Mutating a nanobody against dTDP-4-dehydrorhamnose 3,5-epimerase

The target is dTDP-4-dehydrorhamnose 3,5-epimerase from unclassified Betaproteobacteria.

Target sequence: MKCSNLGVFTEVKVIQNTIHEDKRGFFLEAFNKKILFKYLSEEINFVQDNHSRSKKGVIRGLHFQRNPFAQAKLIRVTKGAILDVVVDIRLTSKNFGKWASIEINEKNAYMLFIPEGFAHGFLTIENNTDVLYKTNNFYTPDSDGSLLWNDPDIGINWELKSYKIENPIISKKDRNALNLGELNEKKLLFP

Starting nanobody, numbered sequentially rather than by an antibody scheme: QVQLVESGGGSVQAGGSLRLSCAASGSTSSITTMAWFRQAPGKGREGVAVINFNTYYADAVKGRFTISQDNAKNTLYLQMNSLKPEDTAMYYCAAVNSFFGFSQSLNPDNYAYWGQGTQVTVSS

Computed backbone of the complex, before any changes:
């Protein structure tokens, strides 16, 4: 297992699993607390596992959950591929409003650790893509938050042209999310 | 501290091939992303090819250039085939301690370490 930073963020970790292959297929340890905590410098108590399946062109996000029910996430893809995106929404961070992305697919088997204080989303770049992720807090509807996927002040490049996606498929909720400035004005971000 | 030294540049006729090398030394164990950039006179540096776990190529070189690395020798390579006069540039090796998605990995501002460059000249 190797662990590296994502973009400018020292807090967001890309985890490269050791894959053991033979003629029968492969084996990997998708979650090993002992190994993971060595790289994270803190213990995380994951309490909920989520699973989505999406077709090519779907964008889900950007999502977060507000304090005191903030979520850290451990993301993996078991089938297909995504472009995963994170945005720093901590008001006192030197990286506030900055973003980073990485392609995660079944072939590279990367995992992405996203700490609390980041908004998260992804573009599905293959049909029938399965995204599995762990969270350290239960889903809490009253604390649920959304950040506009195409906020021009953040300037996320979703690589739509490169992936030959003309019109991404986005839920009504995600299309109508507040932008970063509006969330800040309403005091809905992290300190 | 990481040091990067390019080699393998030179002059070649259109349609020819060259292989660039980049030797990395110093504190290389933390390097996660390496790339080739190029700069023609009077232009900005543009991304050519990137390697971390994935490989990425600029559209202008796709199918003609191949990036690879030999971790045992701490060396990055760029095999350049079917060279065109438009490929004439100073070629730079770059490295950084972070992963980036494709478009961000082509941005020279995201790289911490740079070589001195090696000139490639393609004549018609």

All structures and binding outcomes here are computer predictions, not laboratory measurements.

1. F53W, in CDR2, makes the modelled interaction much stronger. The original phenylalanine lies against target N108 and Y110. Tryptophan keeps Y110 and trades N108 for I102 and E103, while binder S98 gains a hydrogen bond to the backbone of target N5. The larger ring probably covers more of these target strands. This variant becomes the parent.

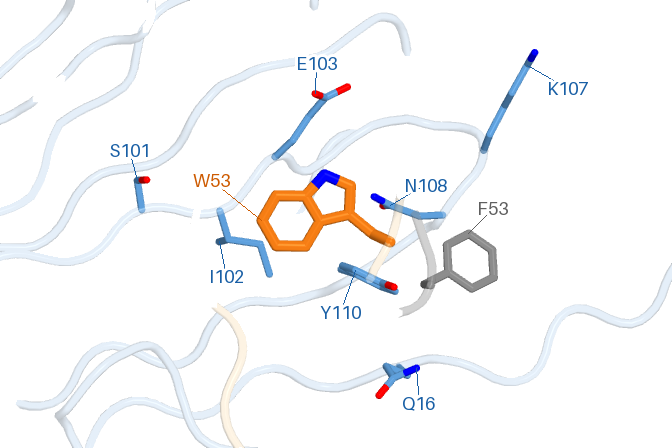
F53W, with the old side chain in gray, the new one in orange and target residues, including I102, E103, N108 and Y110, in blue. These views use one predicted model apiece and draw its polar contacts as dashes; the text follows the consensus of the predictions, so the two can differ.

2. With F100R, in CDR3, the modelled interaction gets much weaker. In the parent, F100 rests against target G7, a loop residue with no side chain. The variant cannot be placed reliably, so its contacts are unknown, though a long, charged side chain may be a poor substitute for a nonpolar one here.

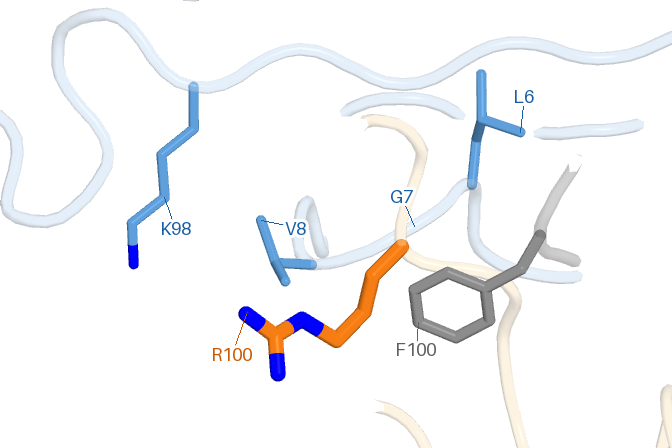
F100R laid onto the parent's pose, near target L6, G7, V8 and K98.

3. S30A and S98N together weaken the modelled interaction. Binder position 30, in CDR1, has no consistent target contact as either residue. In CDR3, S98 touches target N5 and hydrogen-bonds to the backbone of both N5 and G7, whereas asparagine keeps only the G7 bond. A short serine may fit this backbone better, but the two mutations are not separated.

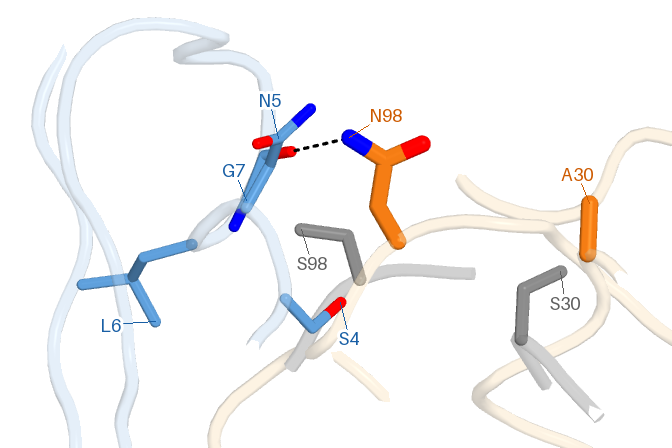
S98N and S30A, shown with target S4, N5, L6 and G7.

4. The pair W53Y and S103N leaves the modelled interaction far weaker. Tyrosine at binder position 53 still meets target Y110 but loses I102 and E103. In CDR3, asparagine keeps the contact that S103 has with target N157, but loses its side-chain and backbone hydrogen bonds to target E159. Either loss could contribute.

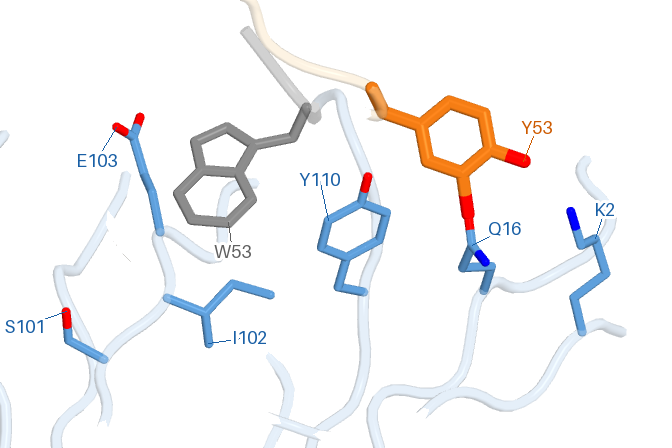
W53Y among target K2, Q16, I102, E103 and Y110.

5. F102R, in CDR3, strengthens the modelled interaction. Phenylalanine merely leans on target E159, while arginine forms a salt bridge with it, and that charge pairing is the likely benefit. Contacts also shift elsewhere: binder W53 leaves target I102 and E103 and picks up K2, C3 and S4, and binder S98 stops resting against target N5. The parent now carries F53W and F102R.

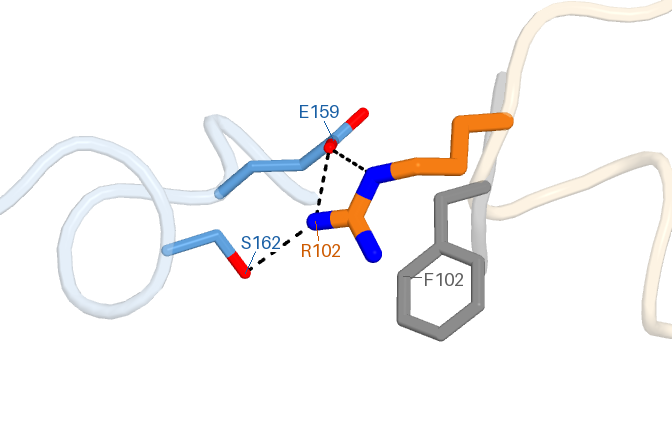
F102R beside target E159 and S162.

6. The modelled interaction becomes much weaker with F100Y. Both rings sit against target G7, so the contacts do not explain the drop. The only chemical difference is a hydroxyl, which may lack room or give up water without finding a partner.

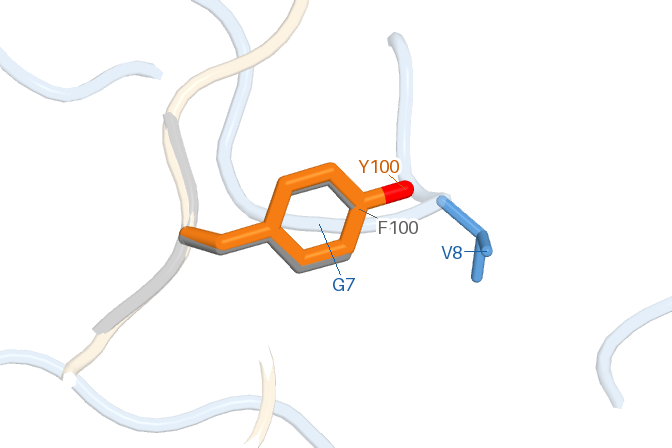
F100Y next to target G7 and V8.

7. F99Y, in CDR3, also sharply weakens the modelled interaction. In the parent, the backbone of F99 hydrogen-bonds to target S4 and to the backbone of N5 and G7, while its ring lies against target I102 and Y110. The tyrosine variant has no dependable binding pose. A plausible reading is that the ring occupies a snug, nonpolar spot that tolerates a hydroxyl poorly.

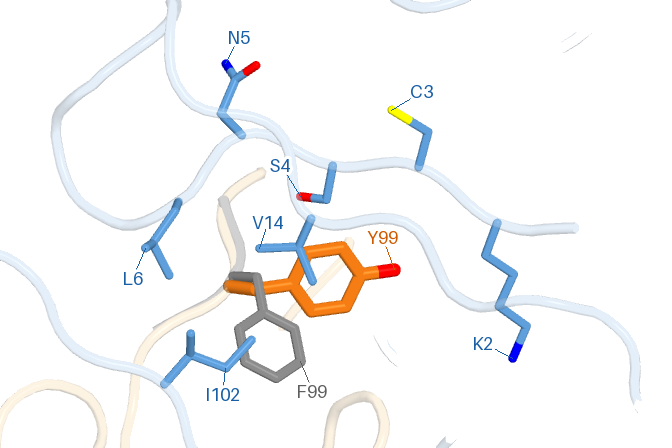
F99Y laid onto the parent's pose, with target S4, N5, V14 and I102.

8. Combining N97Q and F99Q gives a much weaker modelled interaction. Binder N97, in CDR3, has no stable contact, and glutamine there only grazes target S4. Binder Q99 keeps the backbone hydrogen bonds to target S4, N5 and G7 and rests against S4, but loses I102 and Y110. Binder S98 also loses its bond to the target N5 backbone. This suggests that backbone pairing is not enough without the hydrophobic ring, although N97Q may share the responsibility.

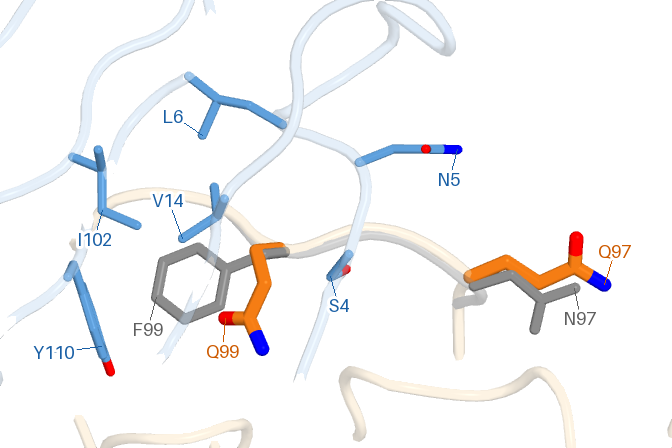
F99Q and N97Q, with target S4, N5, V14, I102 and Y110.

9. When W53Y is paired with F99P, the modelled interaction gets far weaker. The parent's W53 spans target K2, C3, S4, V14, Q16 and Y110, and its F99 supplies both ring contacts and backbone hydrogen bonds. Tyrosine offers a smaller ring, and proline has neither an aromatic ring nor a backbone NH to donate. No trustworthy pose emerges, and the effects cannot be separated.

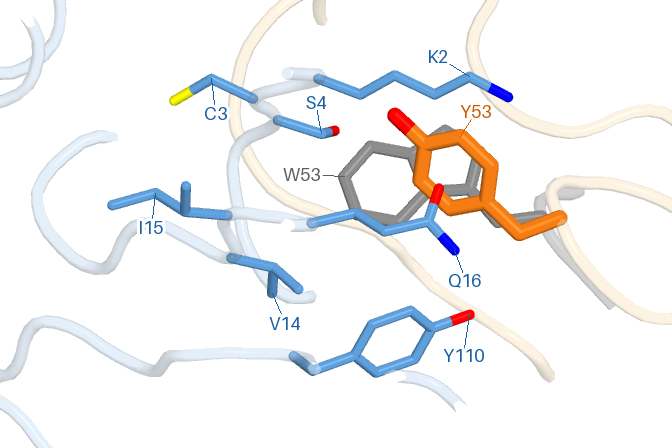
W53Y laid onto the parent's pose, by target K2, C3, S4, V14, Q16 and Y110.

10. N54H, in CDR2, makes the modelled interaction weaker. Asparagine hydrogen-bonds to target Y110, and histidine keeps that bond while also pressing against the tyrosine. The contacts give no clear reason for the result, and show that an added contact need not be an improvement.

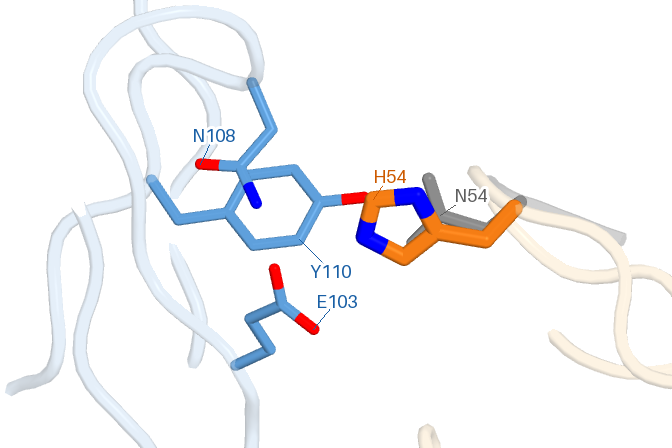
N54H near target E103, N108 and Y110.

11. F100Y together with Q104I weakens the modelled interaction greatly. In the parent, binder F100 touches target G7, and Q104, in CDR3, lies against target W99 and hydrogen-bonds to its backbone. An isoleucine side chain cannot make that bond, and the variant's pose is too uncertain to read. F100Y already causes a large drop alone, so this says little about position 104.

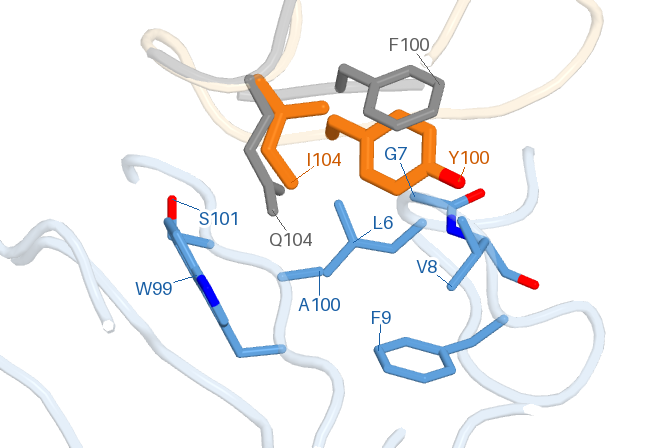
Q104I and F100Y laid onto the parent's pose, with target G7, V8, W99 and S101.

12. Under F99H, the modelled interaction is much weaker. The parent's phenylalanine contacts target I102 and Y110, but the histidine variant yields no reliable pose to compare. Histidine is aromatic but smaller and more polar. Taken with F99Y, this suggests the site needs a nonpolar ring, not just any ring.

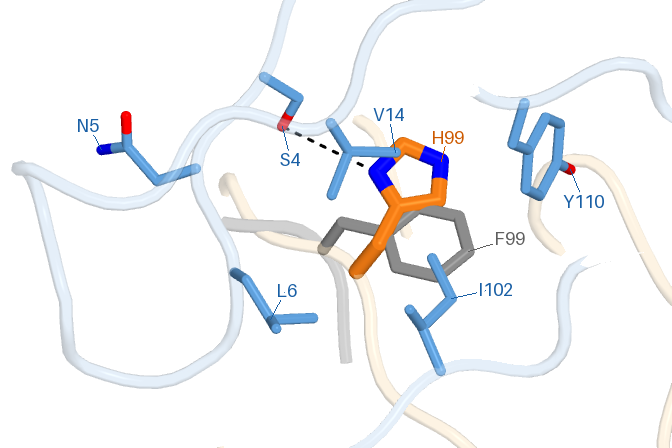
F99H with target S4, N5, V14, I102 and Y110.

13. With S30A and F100L, the modelled interaction gets stronger. Binder position 30 stays without a steady contact, and L100 only brushes target G7, where phenylalanine sat against it. The gains are elsewhere: binder F99 adds target V14, and binder R102 now touches and hydrogen-bonds to target Y163, in a helix. A smaller nonpolar residue at 100 may let CDR3 settle better, but neither mutation is tested alone. Both join F53W and F102R in the parent.

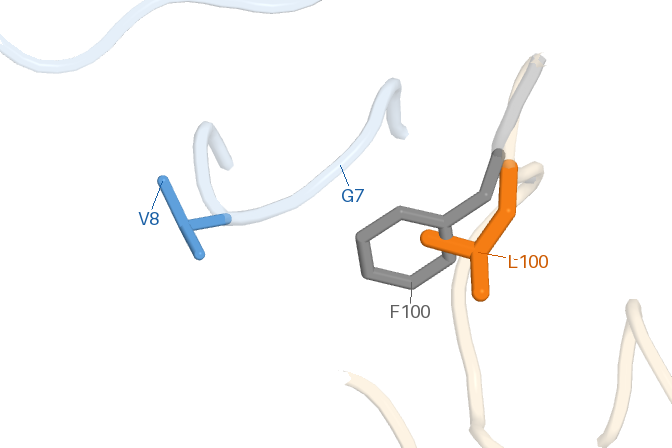
F100L beside target G7 and V8.

14. W53L produces a far weaker modelled interaction. Leucine keeps only target Y110, giving up K2, C3, S4, V14 and Q16. Hydrogen bonds also disappear from binder T32 to target S4, from binder N54 to target Y110, and from binder S98 to the target N5 backbone. Hydrophobicity alone seems insufficient, and the broad tryptophan ring probably helps hold the surrounding residues in place.

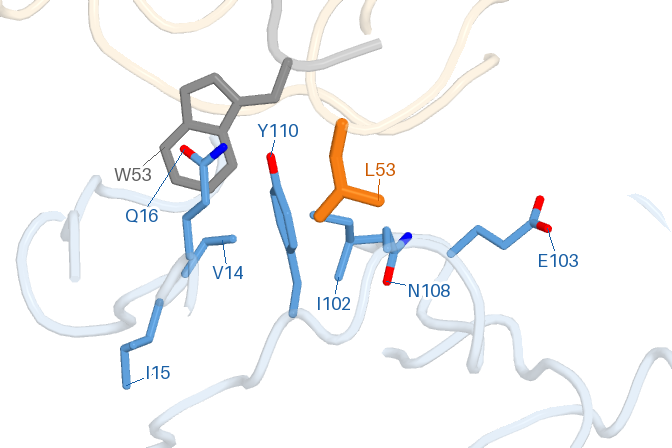
W53L among target V14, Q16, I102 and Y110.

15. After S29D and L100Y, the modelled interaction is weaker. Binder position 29, in CDR1, makes no lasting contact before or after. Y100 sits more fully against target G7 than leucine does, yet binder R102 loses both its contact and its hydrogen bond with target Y163. This fits the idea that bulk at 100 unsettles CDR3, though the new negative charge at 29 may also matter.

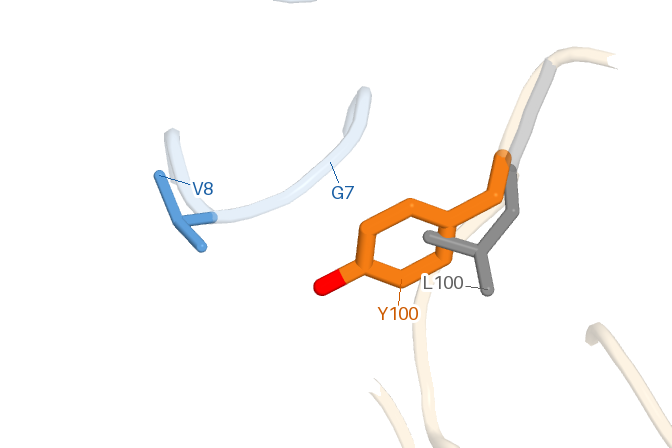
L100Y next to target G7 and V8.

16. W53F, a return to the starting residue, weakens the modelled interaction. Phenylalanine reaches target K2, Q16 and Y110 but not C3, S4 or V14, and binder R102 again loses its hold on target Y163. The drop is smaller than with leucine, consistent with a preference for a broad aromatic surface.

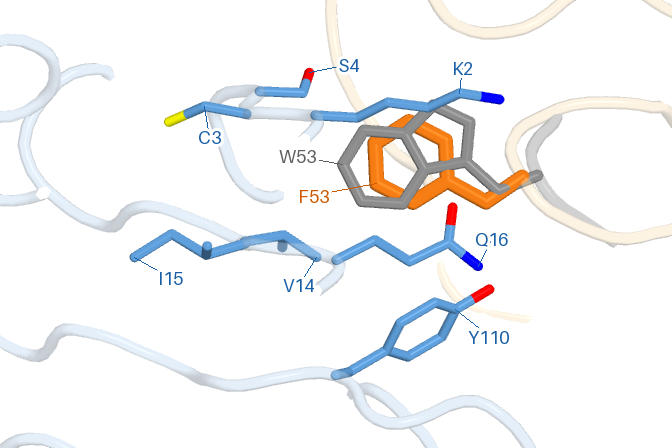
W53F with target K2, C3, S4, V14, Q16 and Y110.

The best design overall is variant 13, which carries S30A, F53W, F100L and F102R. Its modelled interaction is much stronger than that of the starting nanobody, and its interface is predicted with confidence.

Final sequence: QVQLVESGGGSVQAGGSLRLSCAASGSTSAITTMAWFRQAPGKGREGVAVINWNTYYADAVKGRFTISQDNAKNTLYLQMNSLKPEDTAMYYCAAVNSFLGRSQSLNPDNYAYWGQGTQVTVSS

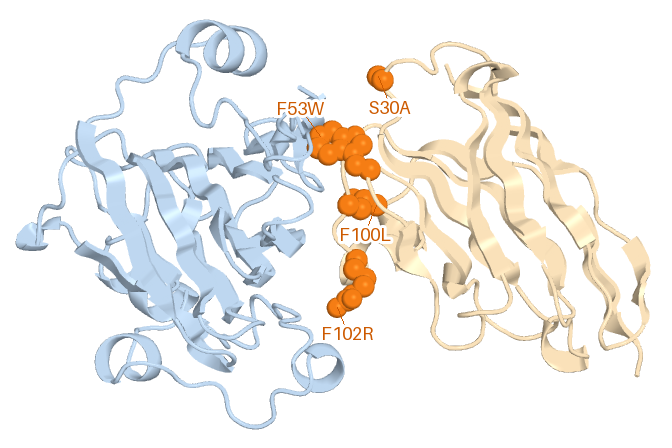
The whole final complex, with the target in pale blue, the binder in pale orange and the side chains that differ from the start as orange spheres.

For this target, the predictions favor two hydrophobic anchors and a charge pair. Tryptophan at binder position 53 covers the strand surface formed by target K2, C3, S4, V14, Q16 and Y110. Phenylalanine at binder 99 meets target V14, I102 and Y110, while its backbone pairs with target N5 and G7. Arginine at binder 102 forms a salt bridge with target E159 and, in the final design, hydrogen-bonds to target S162 and Y163.

Around these, the predictions favor keeping the existing polar side chains: binder T32 for target S4, N54 for Y110, S98 for the N5 and G7 backbone, and Q104 for the W99 backbone. Binder S103 also stays, resting against target E159. Of these, only N54 is changed on its own, so the case for the others is less direct. Binder position 100 appears to suit a modest nonpolar residue such as leucine, with the caveat that it arrives alongside S30A.

The predictions argue against a smaller side chain at binder 53, a polar residue or proline at 99, arginine or tyrosine at 100, and histidine at 54.